A binder for this site has to satisfy two kinds of surface at once. One part is a greasy stretch of strand with a histidine in it. Around it lie polar and charged groups: a threonine and an arginine on a helix, a glutamine and a glutamate in one loop, and a second arginine in another. Nonpolar side chains suit the first part, while the second calls for hydrogen bonds and well-placed charge.

The target is a MoaD/ThiS family protein from Chloroflexota, possibly one domain of a longer chain. Proteins of this family are small sulfur carriers with a ubiquitin-like fold. The binder is an 85-residue minibinder. All poses and effects described here are computed by a model, not measured, and whether any of these designs really binds is unknown.

Target sequence: MATVYIPTLLRHLTDGIDQIQISGQNIGQVIDGLDSRYPGFKKRLIDGDEIHAEIAVIIDQEVVDRDLLEVVHQDSDVHFVPSVSGGSAKNQESFRVNPLT

Starting binder: PPPGELSPGERPDTFRAFRSLAKNPPAFRALQNEAKRTAARLKRMLARPGDFSDAQLDRIEDQLLLVDQQLEIMDEALAAYRAAQ

Predicted starting complex, target first:
């Protein structure tokens, strides 16, 4: 199972648990498993068919795309952190609030 | 916390993630360089404020504060990783 490090701002959904073992072959399945166990998680991490633009995902020492099909292995580590990568203020994000609030 | 600042909990979360990323130096450098490019772009926007509304300028400033904090945490995480080797 993958080890998911729960962001502090989301730990109210996990009753304070900071690390959770979840099964899944990709980040989308891992998030679905989190949401099934702790309702409300998916809305905080996923916007439509991808992870929120304000979130960076790090899997096994790699920064991955916000694509839900990004591969997760049985012993993977998964981190979610605020992201500031992006384009110009005119053309990409409307200076969006961090979705992890 | 004010916009553009990491909350007290977000800073340790980010440090932990970046310390893990430091185990892969090319990936760490790639993210660090991307953050530096983003900061430079945001600074250029602030140097030409006529292209933006006041609300947009406030958000650009908030993003610059956030990316500067991320770069600071990356430096701290890399130093901590190296000290433990």
């Amino acid at each position: 199972m993958a080890t998911v490090y729960i962001p502090t701002l989301l730990r109210h959904l996990t009753d304070g648990i900071d690390q959770i073992q979840i099964s899944g072959q990709n980040i989308g399945q891992v998030i679905d498993g989190l949401d099934s166990r702790y309702p409300g998680f998916k809305k905080r991490l996923i916007d439509g068919d991808e992870i929120h633009a304000e979130i960076a995902v790090i899997i096994d020492q790699e920064v991955v795309d916000r694509d839900l099909l990004e591969v997760v292995h049985q012993d993977s580590d998964v981190h979610f952190v605020p992201s500031v990568s992006g384009g110009s203020a005119k053309n990409q994000e409307s200076f969006r609030v961090n979705p992890l609030t | 916390p004010p916009p553009g600042e990491l909350s007290p909990g977000e800073r340790p979360d980010t440090f932990r993630a970046f310390r893990s990323l430091a185990k892969n130096p090319p990936a760490f450098r790639a993210l660090q360089n991307e953050a530096k490019r983003t900061a430079a772009r945001l600074k250029r926007m602030l140097a030409r404020p006529g292209d933006f509304s006041d609300a947009q300028l406030d958000r650009i400033e908030d993003q610059l504060l956030l990316v500067d904090q991320q770069l600071e945490i990356m430096d701290e995480a890399l130093a901590a990783y190296r000290a433990a080797q």

In the starting model, binder helix 1 does much of the work. Asp13 pairs with target Arg11 and hydrogen-bonds to Thr8, Ala17 rests against His79, and Phe18 meets Ile58. Leu21 covers Gln61, Glu62 and Val63. Asn24, in the loop after the helix, hydrogen-bonds to Glu62 and the backbone of Gln61. Helix 2 adds Leu31 against Val63, and helix 3 adds Leu66 and Val67 against Val84.

## Variant 1: positions 10 and 13

Two mutations fall in helix 1: glutamate 10 to methionine and aspartate 13 to glutamate. The modelled interface deteriorates badly, so the starting design remains the incumbent. Met10 keeps Glu10's contacts with target Leu9 and Pro82 and adds Pro7 and Leu100. Glu13 keeps the salt bridge to Arg11 and a hydrogen bond to Thr8, but loses the one to Thr8's backbone and the packing on Pro7 and Thr8. The longer acid may fit less well here, though the pairing leaves this unproven.

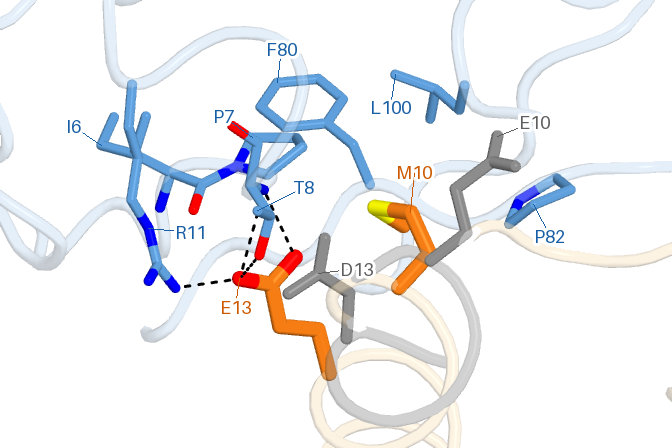
Close-up of glutamate 10 to methionine and aspartate 13 to glutamate, with the old side chains gray, the new ones orange and target residues including Pro7, Thr8 and Arg11 blue. Each close-up shows one of several predicted models, with close polar atoms joined by dashes; some don't hold up in repeat predictions, and the text doesn't count them.

## Variant 2: positions 17 and 21

Alanine 17 becomes lysine and leucine 21 becomes glutamine, both in helix 1. The modelled interface again deteriorates by a wide margin, and the incumbent stays. Before the change, Ala17 sits on target His79 and Leu21 on Gln61, Glu62 and Val63. Afterwards the model settles on no reliable placement, so there are no new contacts to read. Lysine is long and charged where alanine is small, and glutamine is polar where leucine is greasy; either change could contribute.

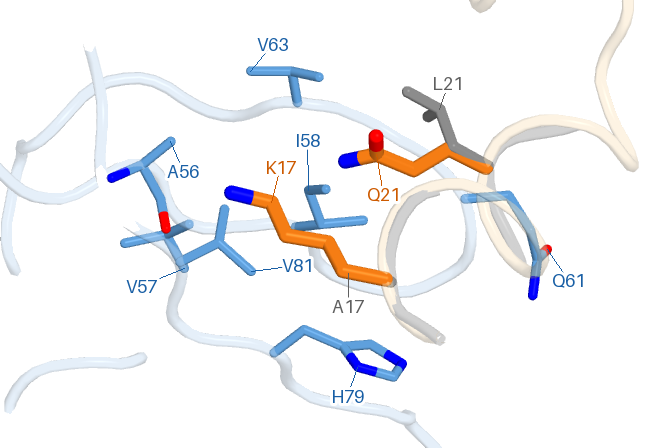
Close-up of leucine 21 to glutamine and alanine 17 to lysine, laid onto the earlier design's pose, with target Gln61, Val63 and His79.

## Variant 3: position 17

The single mutation is alanine 17 to glycine, in helix 1. The modelled interface deteriorates, and the incumbent is kept. Ala17's packing on target His79 thins to a graze against Ile58, His79 and Val81. The whole pose also shifts: Phe18 gains Val81 and Thr14 gains Pro82, while Leu6 loses Pro82 and Glu10 loses Leu9. Glycine has no side chain to fill the space, which plausibly loosens the fit.

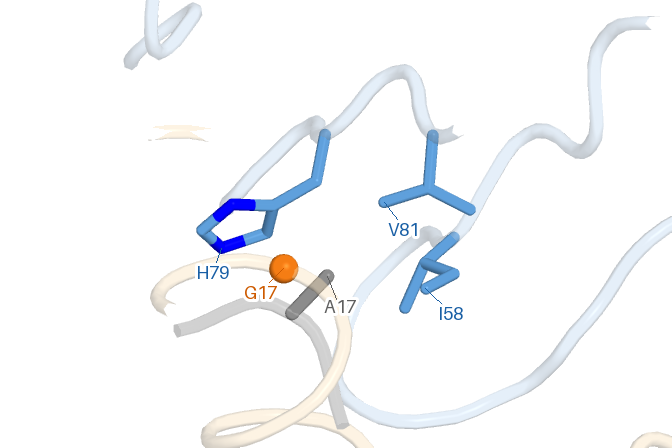
Close-up of alanine 17 to glycine, with target Ile58, His79 and Val81.

## Variant 4: positions 24 and 56

Asparagine 24, in the loop between helices 1 and 2, becomes leucine, and glutamine 56 in helix 3 becomes phenylalanine. The modelled interface deteriorates severely; nothing is carried forward. Asn24 had hydrogen bonds to target Glu62 and the backbone of Gln61, while Gln56 only skimmed Phe95. The variant has no dependable pose. Leucine cannot make Asn24's side-chain hydrogen bonds, a likely part of the loss, but the second mutation clouds the verdict.

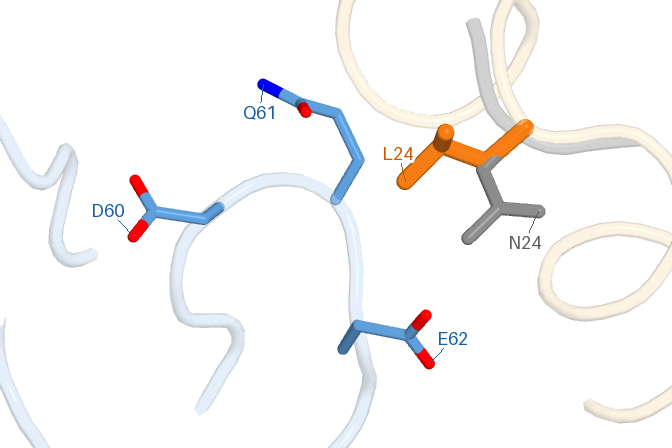
Close-up of asparagine 24 to leucine, laid onto the earlier design's pose, with target Asp60, Gln61 and Glu62.

## Variant 5: position 17

Here alanine 17 in helix 1 changes to histidine, alone. The modelled interface deteriorates steeply, leaving the incumbent in place. Ala17's contact is with target His79, and with histidine there the model no longer finds a trustworthy docked arrangement. The simplest inference is size: the ring needs room that a methyl group does not.

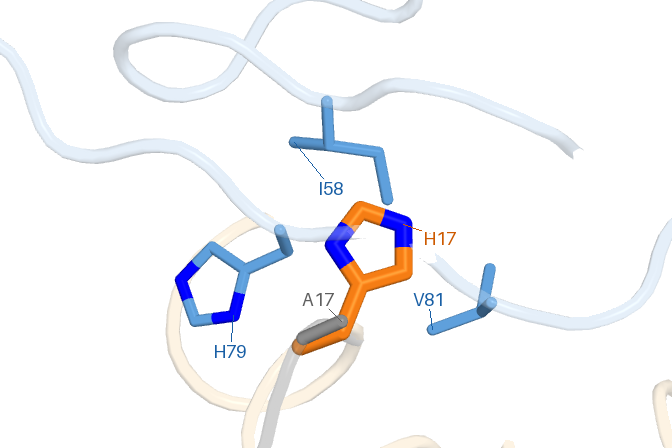
Close-up of alanine 17 to histidine, laid onto the earlier design's pose, with target Ile58, His79 and Val81.

## Variant 6: position 31

Leucine 31, in helix 2, becomes tyrosine. The modelled interface improves, and this variant becomes the incumbent. Leu31 touches only target Val63; Tyr31 keeps that contact, reaches Val84 and hydrogen-bonds to Val84's backbone. Nearby, Glu34 and Ala35 now pack on Val84 and Thr38 hydrogen-bonds to its backbone, while Leu6 and Glu10 lose Pro82. Tyrosine probably helps by pairing an aromatic ring with a polar hydroxyl.

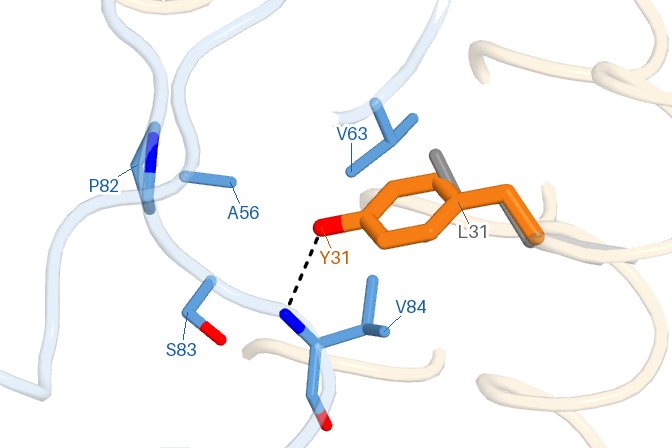
Close-up of leucine 31 to tyrosine, with target Val63, Pro82 and Val84.

## Variant 7: positions 24 and 66

On the Tyr31 background, asparagine 24 in the loop becomes lysine and leucine 66 in helix 3 becomes glutamine. The modelled interface deteriorates heavily, so the incumbent holds. Lys24 forms a salt bridge with target Glu62 but gives up the hydrogen bonds to Glu62 and Gln61's backbone. Gln66 loses Leu66's packing on Arg96. The pose moves, and Glu10 loses its own salt bridge with Arg96. One new charge pair apparently does not repay these losses.

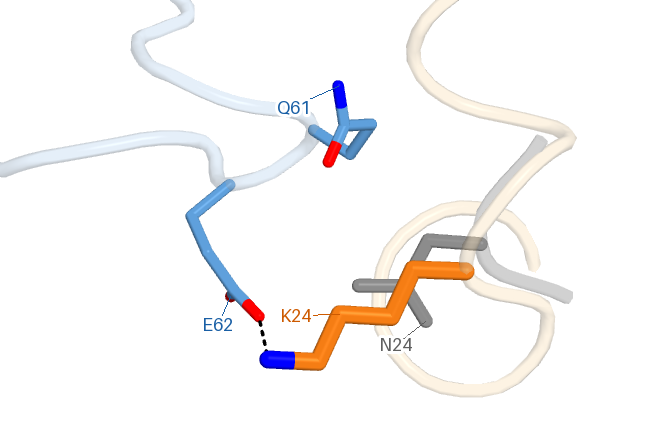
Close-up of asparagine 24 to lysine, with target Gln61 and Glu62.

## Variant 8: position 17

Alanine 17 is replaced by tyrosine, with no other change. The modelled interface deteriorates greatly, and the incumbent is unchanged. The alanine's packing on target His79 has no readable successor, because the model cannot place this variant with confidence. Tyrosine is far bulkier than alanine, so crowding is the likeliest explanation.

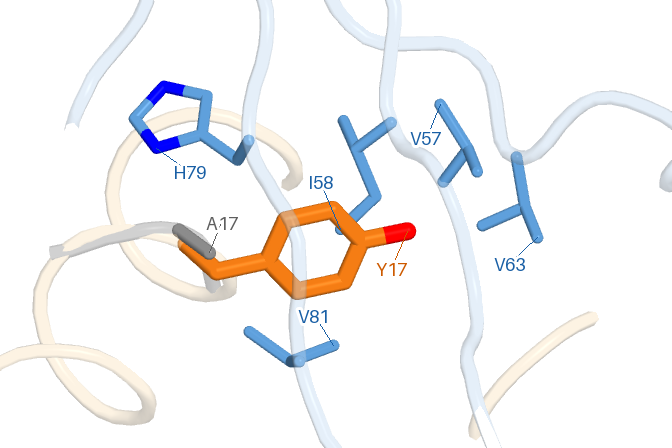
Close-up of alanine 17 to tyrosine, laid onto the earlier design's pose, with target Ile58, Val63, His79 and Val81.

## Variant 9: positions 13 and 38

Aspartate 13 in helix 1 becomes leucine, and threonine 38 in helix 2 becomes serine. The modelled interface deteriorates drastically; both mutations are dropped. Asp13 had the salt bridge to target Arg11 and hydrogen bonds to Thr8, and Thr38 a hydrogen bond to Val84's backbone. No firm pose replaces them. Leucine can supply neither charge nor hydrogen bonds, which probably matters, though the effect of serine cannot be separated out.

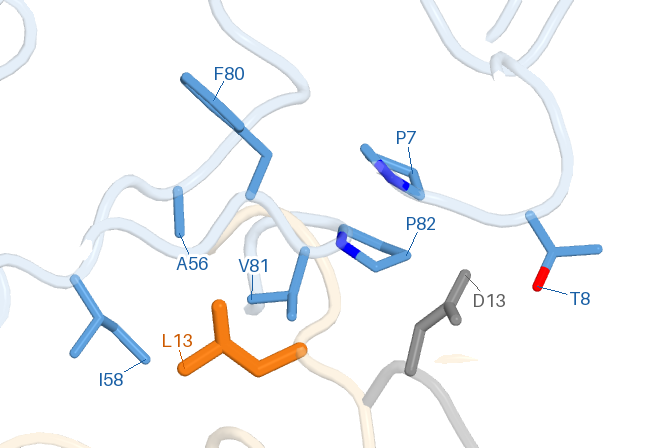
Close-up of aspartate 13 to leucine, laid onto the earlier design's pose, with target Pro7, Thr8 and Pro82.

## Variant 10: positions 16 and 23

Both mutations lie in helix 1: arginine 16 to histidine and lysine 23 to phenylalanine. The modelled interface deteriorates, and the incumbent survives. His16 still packs on target Tyr5 and His79, and Arg16's like charge near Arg11 is gone. Phe23, however, merely grazes Gln61, where Lys23 packed. The pose shifts and Glu10 loses its salt bridge with Arg96, a loss that may weigh more than the relieved repulsion.

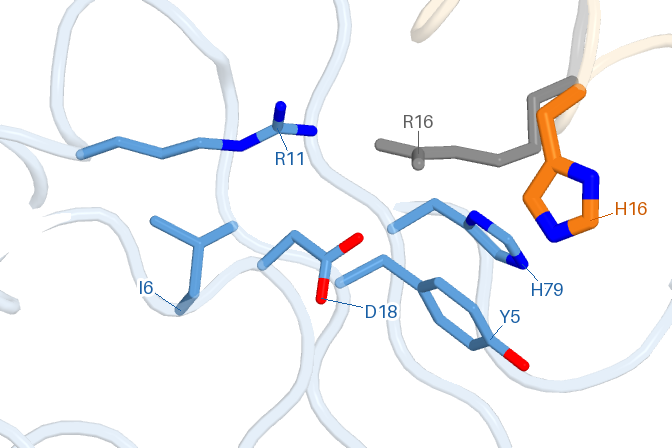
Close-up of arginine 16 to histidine, with target Tyr5, Arg11, Asp18 and His79.

## Variant 11: positions 24 and 66

Asparagine 24 in the loop changes to histidine and leucine 66 in helix 3 to glutamate. The modelled interface deteriorates markedly, far below the incumbent, which stays. Asn24's hydrogen bonds to target Glu62 and Gln61's backbone, and Leu66's packing on Arg96, give way to a pose too uncertain to interpret. Histidine is a bulkier polar group than asparagine and may not fit the same spot, but the contacts cannot say which mutation does the damage.

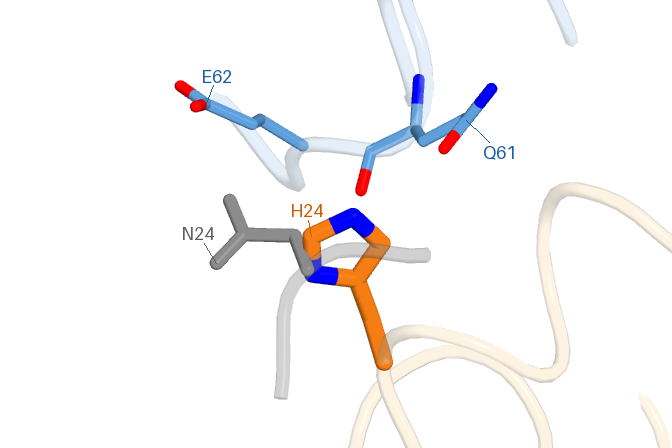
Close-up of asparagine 24 to histidine, with target Gln61 and Glu62.

## Variant 12: positions 6 and 21

Leucine 6, in the loop before helix 1, becomes alanine, and leucine 21 in helix 1 becomes glycine. The modelled interface deteriorates profoundly, and the incumbent remains. Leu6 has only slight contact with target Pro82 and Arg96, whereas Leu21 packs on Gln61, Glu62 and Val63. The resulting pose is unreliable. Both mutations remove nonpolar surface, and Leu21 had more contact to lose, but the pair is not separated.

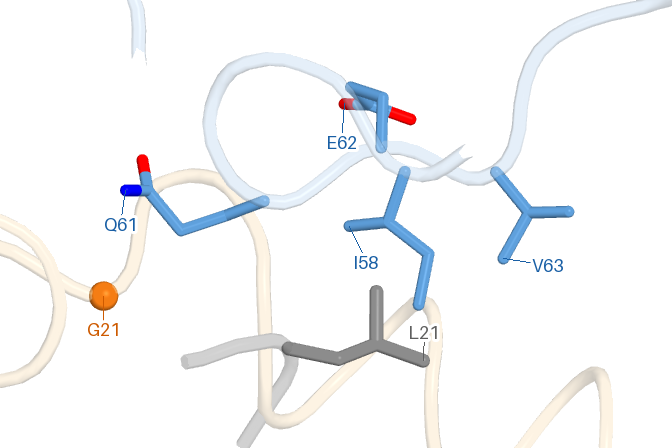
Close-up of leucine 21 to glycine, laid onto the earlier design's pose, with target Gln61, Glu62 and Val63.

## Variant 13: positions 13 and 67

Aspartate 13 in helix 1 becomes tyrosine, and valine 67 in helix 3 becomes tryptophan. The modelled interface deteriorates very strongly, so neither is adopted. Asp13 held target Arg11 and Thr8; Val67 packed on Val84. The model offers no convincing pose for their replacements. Tyrosine lacks the negative charge that pairs with Arg11, a probable factor, while the much larger tryptophan may add trouble of its own.

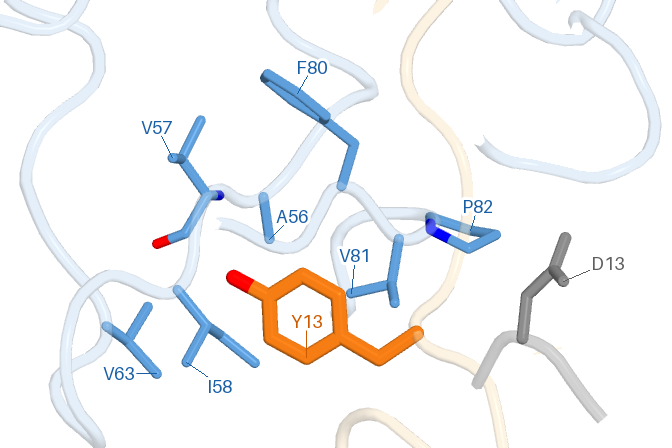
Close-up of aspartate 13 to tyrosine, laid onto the earlier design's pose, with target Ile58, Val81 and Pro82.

## Variant 14: positions 21 and 27

Leucine 21 in helix 1 becomes tyrosine, and alanine 27, early in helix 2, becomes proline. The modelled interface deteriorates sharply, and the incumbent keeps its place. Leu21 packs on target Gln61, Glu62 and Val63, and Ala27 lightly brushes the first two. Neither new side chain gets a clear position. Tyrosine is bulkier than leucine and proline stiffens the backbone; either could be at fault.

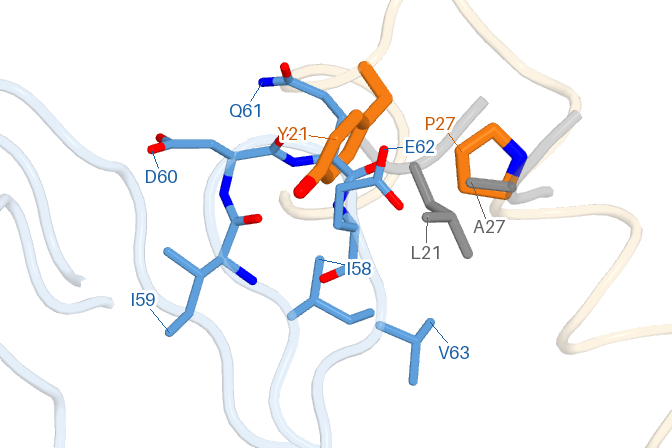
Close-up of leucine 21 to tyrosine and alanine 27 to proline, laid onto the earlier design's pose, with target Gln61, Glu62 and Val63.

## Variant 15: position 35

Alanine 35, in helix 2, becomes valine. The modelled interface is essentially unchanged, so the incumbent stays. Val35 packs on target Val84 just as Ala35 did. Elsewhere Tyr31 loses its hydrogen bond to Val84's backbone, while Arg16 gains a salt bridge with Asp18 and Ser20 packs on His79. These gains and losses seem to balance, which hints that Tyr31's hydrogen bond is not indispensable.

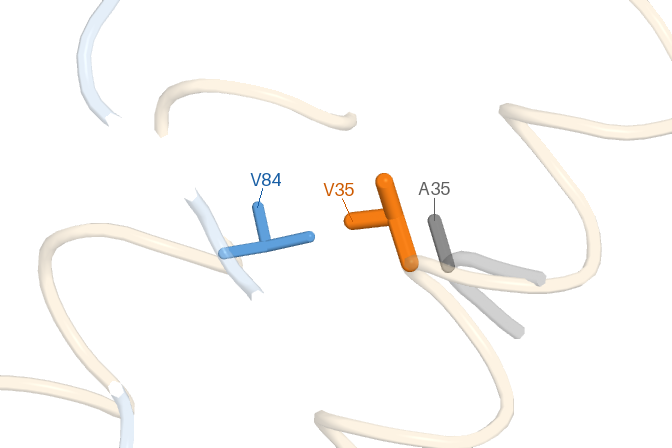
Close-up of alanine 35 to valine, with target Val84.

## Variant 16: position 31

Tyrosine 31 in helix 2 becomes isoleucine. The modelled interface deteriorates by a large amount, and the incumbent is retained. Ile31 keeps target Val63 but loses Val84 and the hydrogen bond to its backbone. Leu6 and Glu10 regain Pro82, while Phe18 loses Ile58. Isoleucine has neither an aromatic ring nor a polar end, the likely reason it falls short.

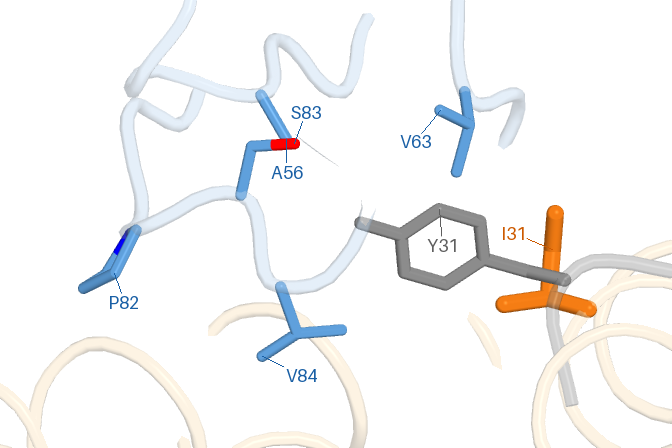
Close-up of tyrosine 31 to isoleucine, with target Val63, Pro82 and Val84.

## Variant 17: position 13

Aspartate 13 in helix 1 becomes glutamine, on its own. The modelled interface deteriorates, and the incumbent is not displaced. Gln13 still packs on target Pro7 and finds a hydrogen bond to Ile6's backbone, but the contacts with Thr8 and the salt bridge to Arg11 disappear. Glu10 also loses its salt bridge with Arg96. Neutral glutamine cannot replace the charge facing Arg11, which plausibly explains the decline.

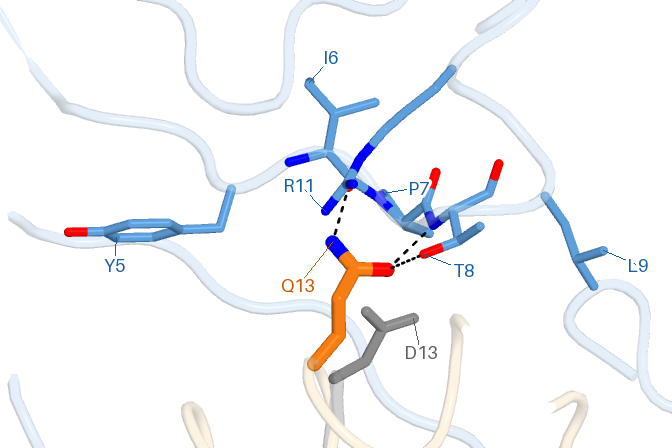
Close-up of aspartate 13 to glutamine, with target Ile6, Pro7, Thr8 and Arg11.

## Variant 18: position 31

Tyrosine 31 in helix 2 becomes lysine. The modelled interface deteriorates, and tyrosine stays in the incumbent. Lys31 still packs on target Val63 but loses both contacts with Val84. Thr38, Gln63 and Leu66 newly pack on Val84, yet Glu34 and Ala35 leave it. Lysine has a polar end but no aromatic ring, and its charge gains no partner here, so the exchange looks poor.

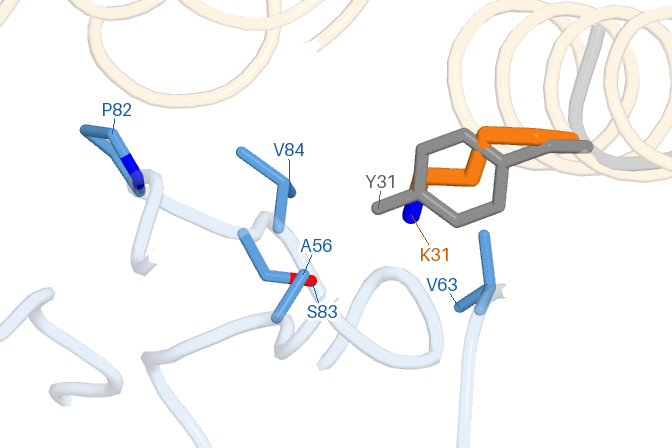
Close-up of tyrosine 31 to lysine, with target Val63, Pro82 and Val84.

## Variant 19: positions 14 and 18

Threonine 14 becomes isoleucine and phenylalanine 18 becomes tyrosine, both in helix 1. The modelled interface improves, and the variant takes over as incumbent. Thr14 scarcely met target Val81 and Pro82; Ile14 packs on both. Tyr18 has only faint contact with Ile58, Pro82 and Val84, where Phe18 packed on Ile58. Gln70 in helix 3 gains a hydrogen bond to Pro82's backbone. The greasier Ile14 is the likelier source of the gain, but the two mutations are never separated.

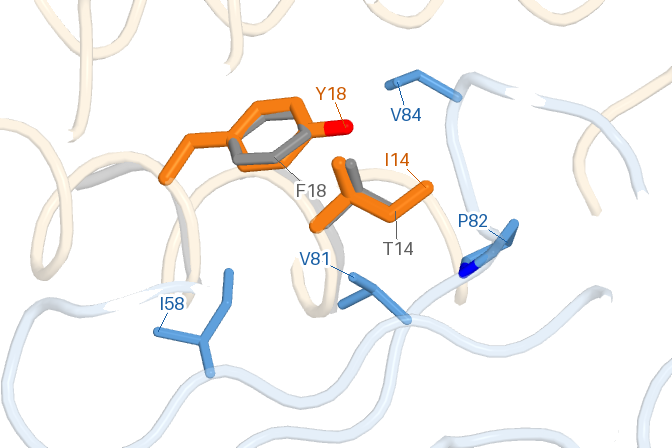
Close-up of threonine 14 to isoleucine and phenylalanine 18 to tyrosine, with target Ile58, Val81 and Pro82.

## The final design

The best design overall is this last incumbent, with Tyr31, Ile14 and Tyr18. Its modelled interface is far better than that of the starting design.

Final binder: PPPGELSPGERPDIFRAYRSLAKNPPAFRAYQNEAKRTAARLKRMLARPGDFSDAQLDRIEDQLLLVDQQLEIMDEALAAYRAAQ

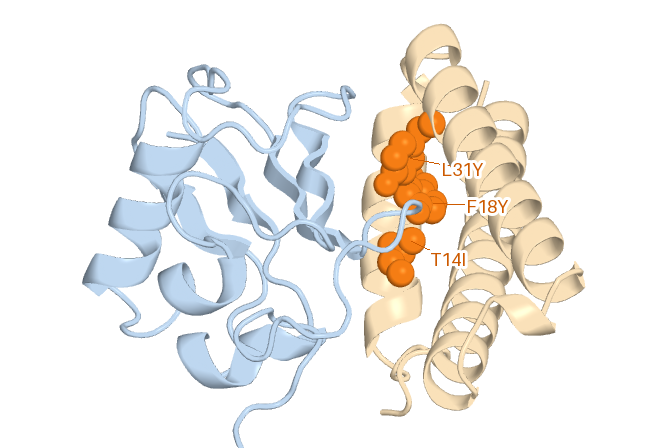
The whole final complex, target pale blue and binder pale orange, with the side chains that differ from the start as orange spheres.

## What this target wants from a binder

The predictions favor a short acid at position 13, facing target Arg11 and Thr8. Glutamine alone does worse there, and glutamate, leucine and tyrosine all fail in pairs. Position 17, against His79, favors alanine: glycine is too little, while histidine and tyrosine, each tested alone, are apparently too much.

At position 31, an aromatic ring with a polar end is favored beside Val63 and Val84; leucine, isoleucine and lysine all do less well. Position 35 accepts alanine or valine against Val84. A nonpolar side chain at 14 looks useful against Val81 and Pro82, though its benefit is tied to the change at 18.

Leucine at 21 and asparagine at 24 look worth keeping for the loop at Gln61, Glu62 and Val63. Every replacement there comes with a second mutation, so that advice is less certain. Avoid bulk against His79, avoid losing the negative charge opposite Arg11, and do not expect one new salt bridge to make up for lost hydrogen bonds and packing.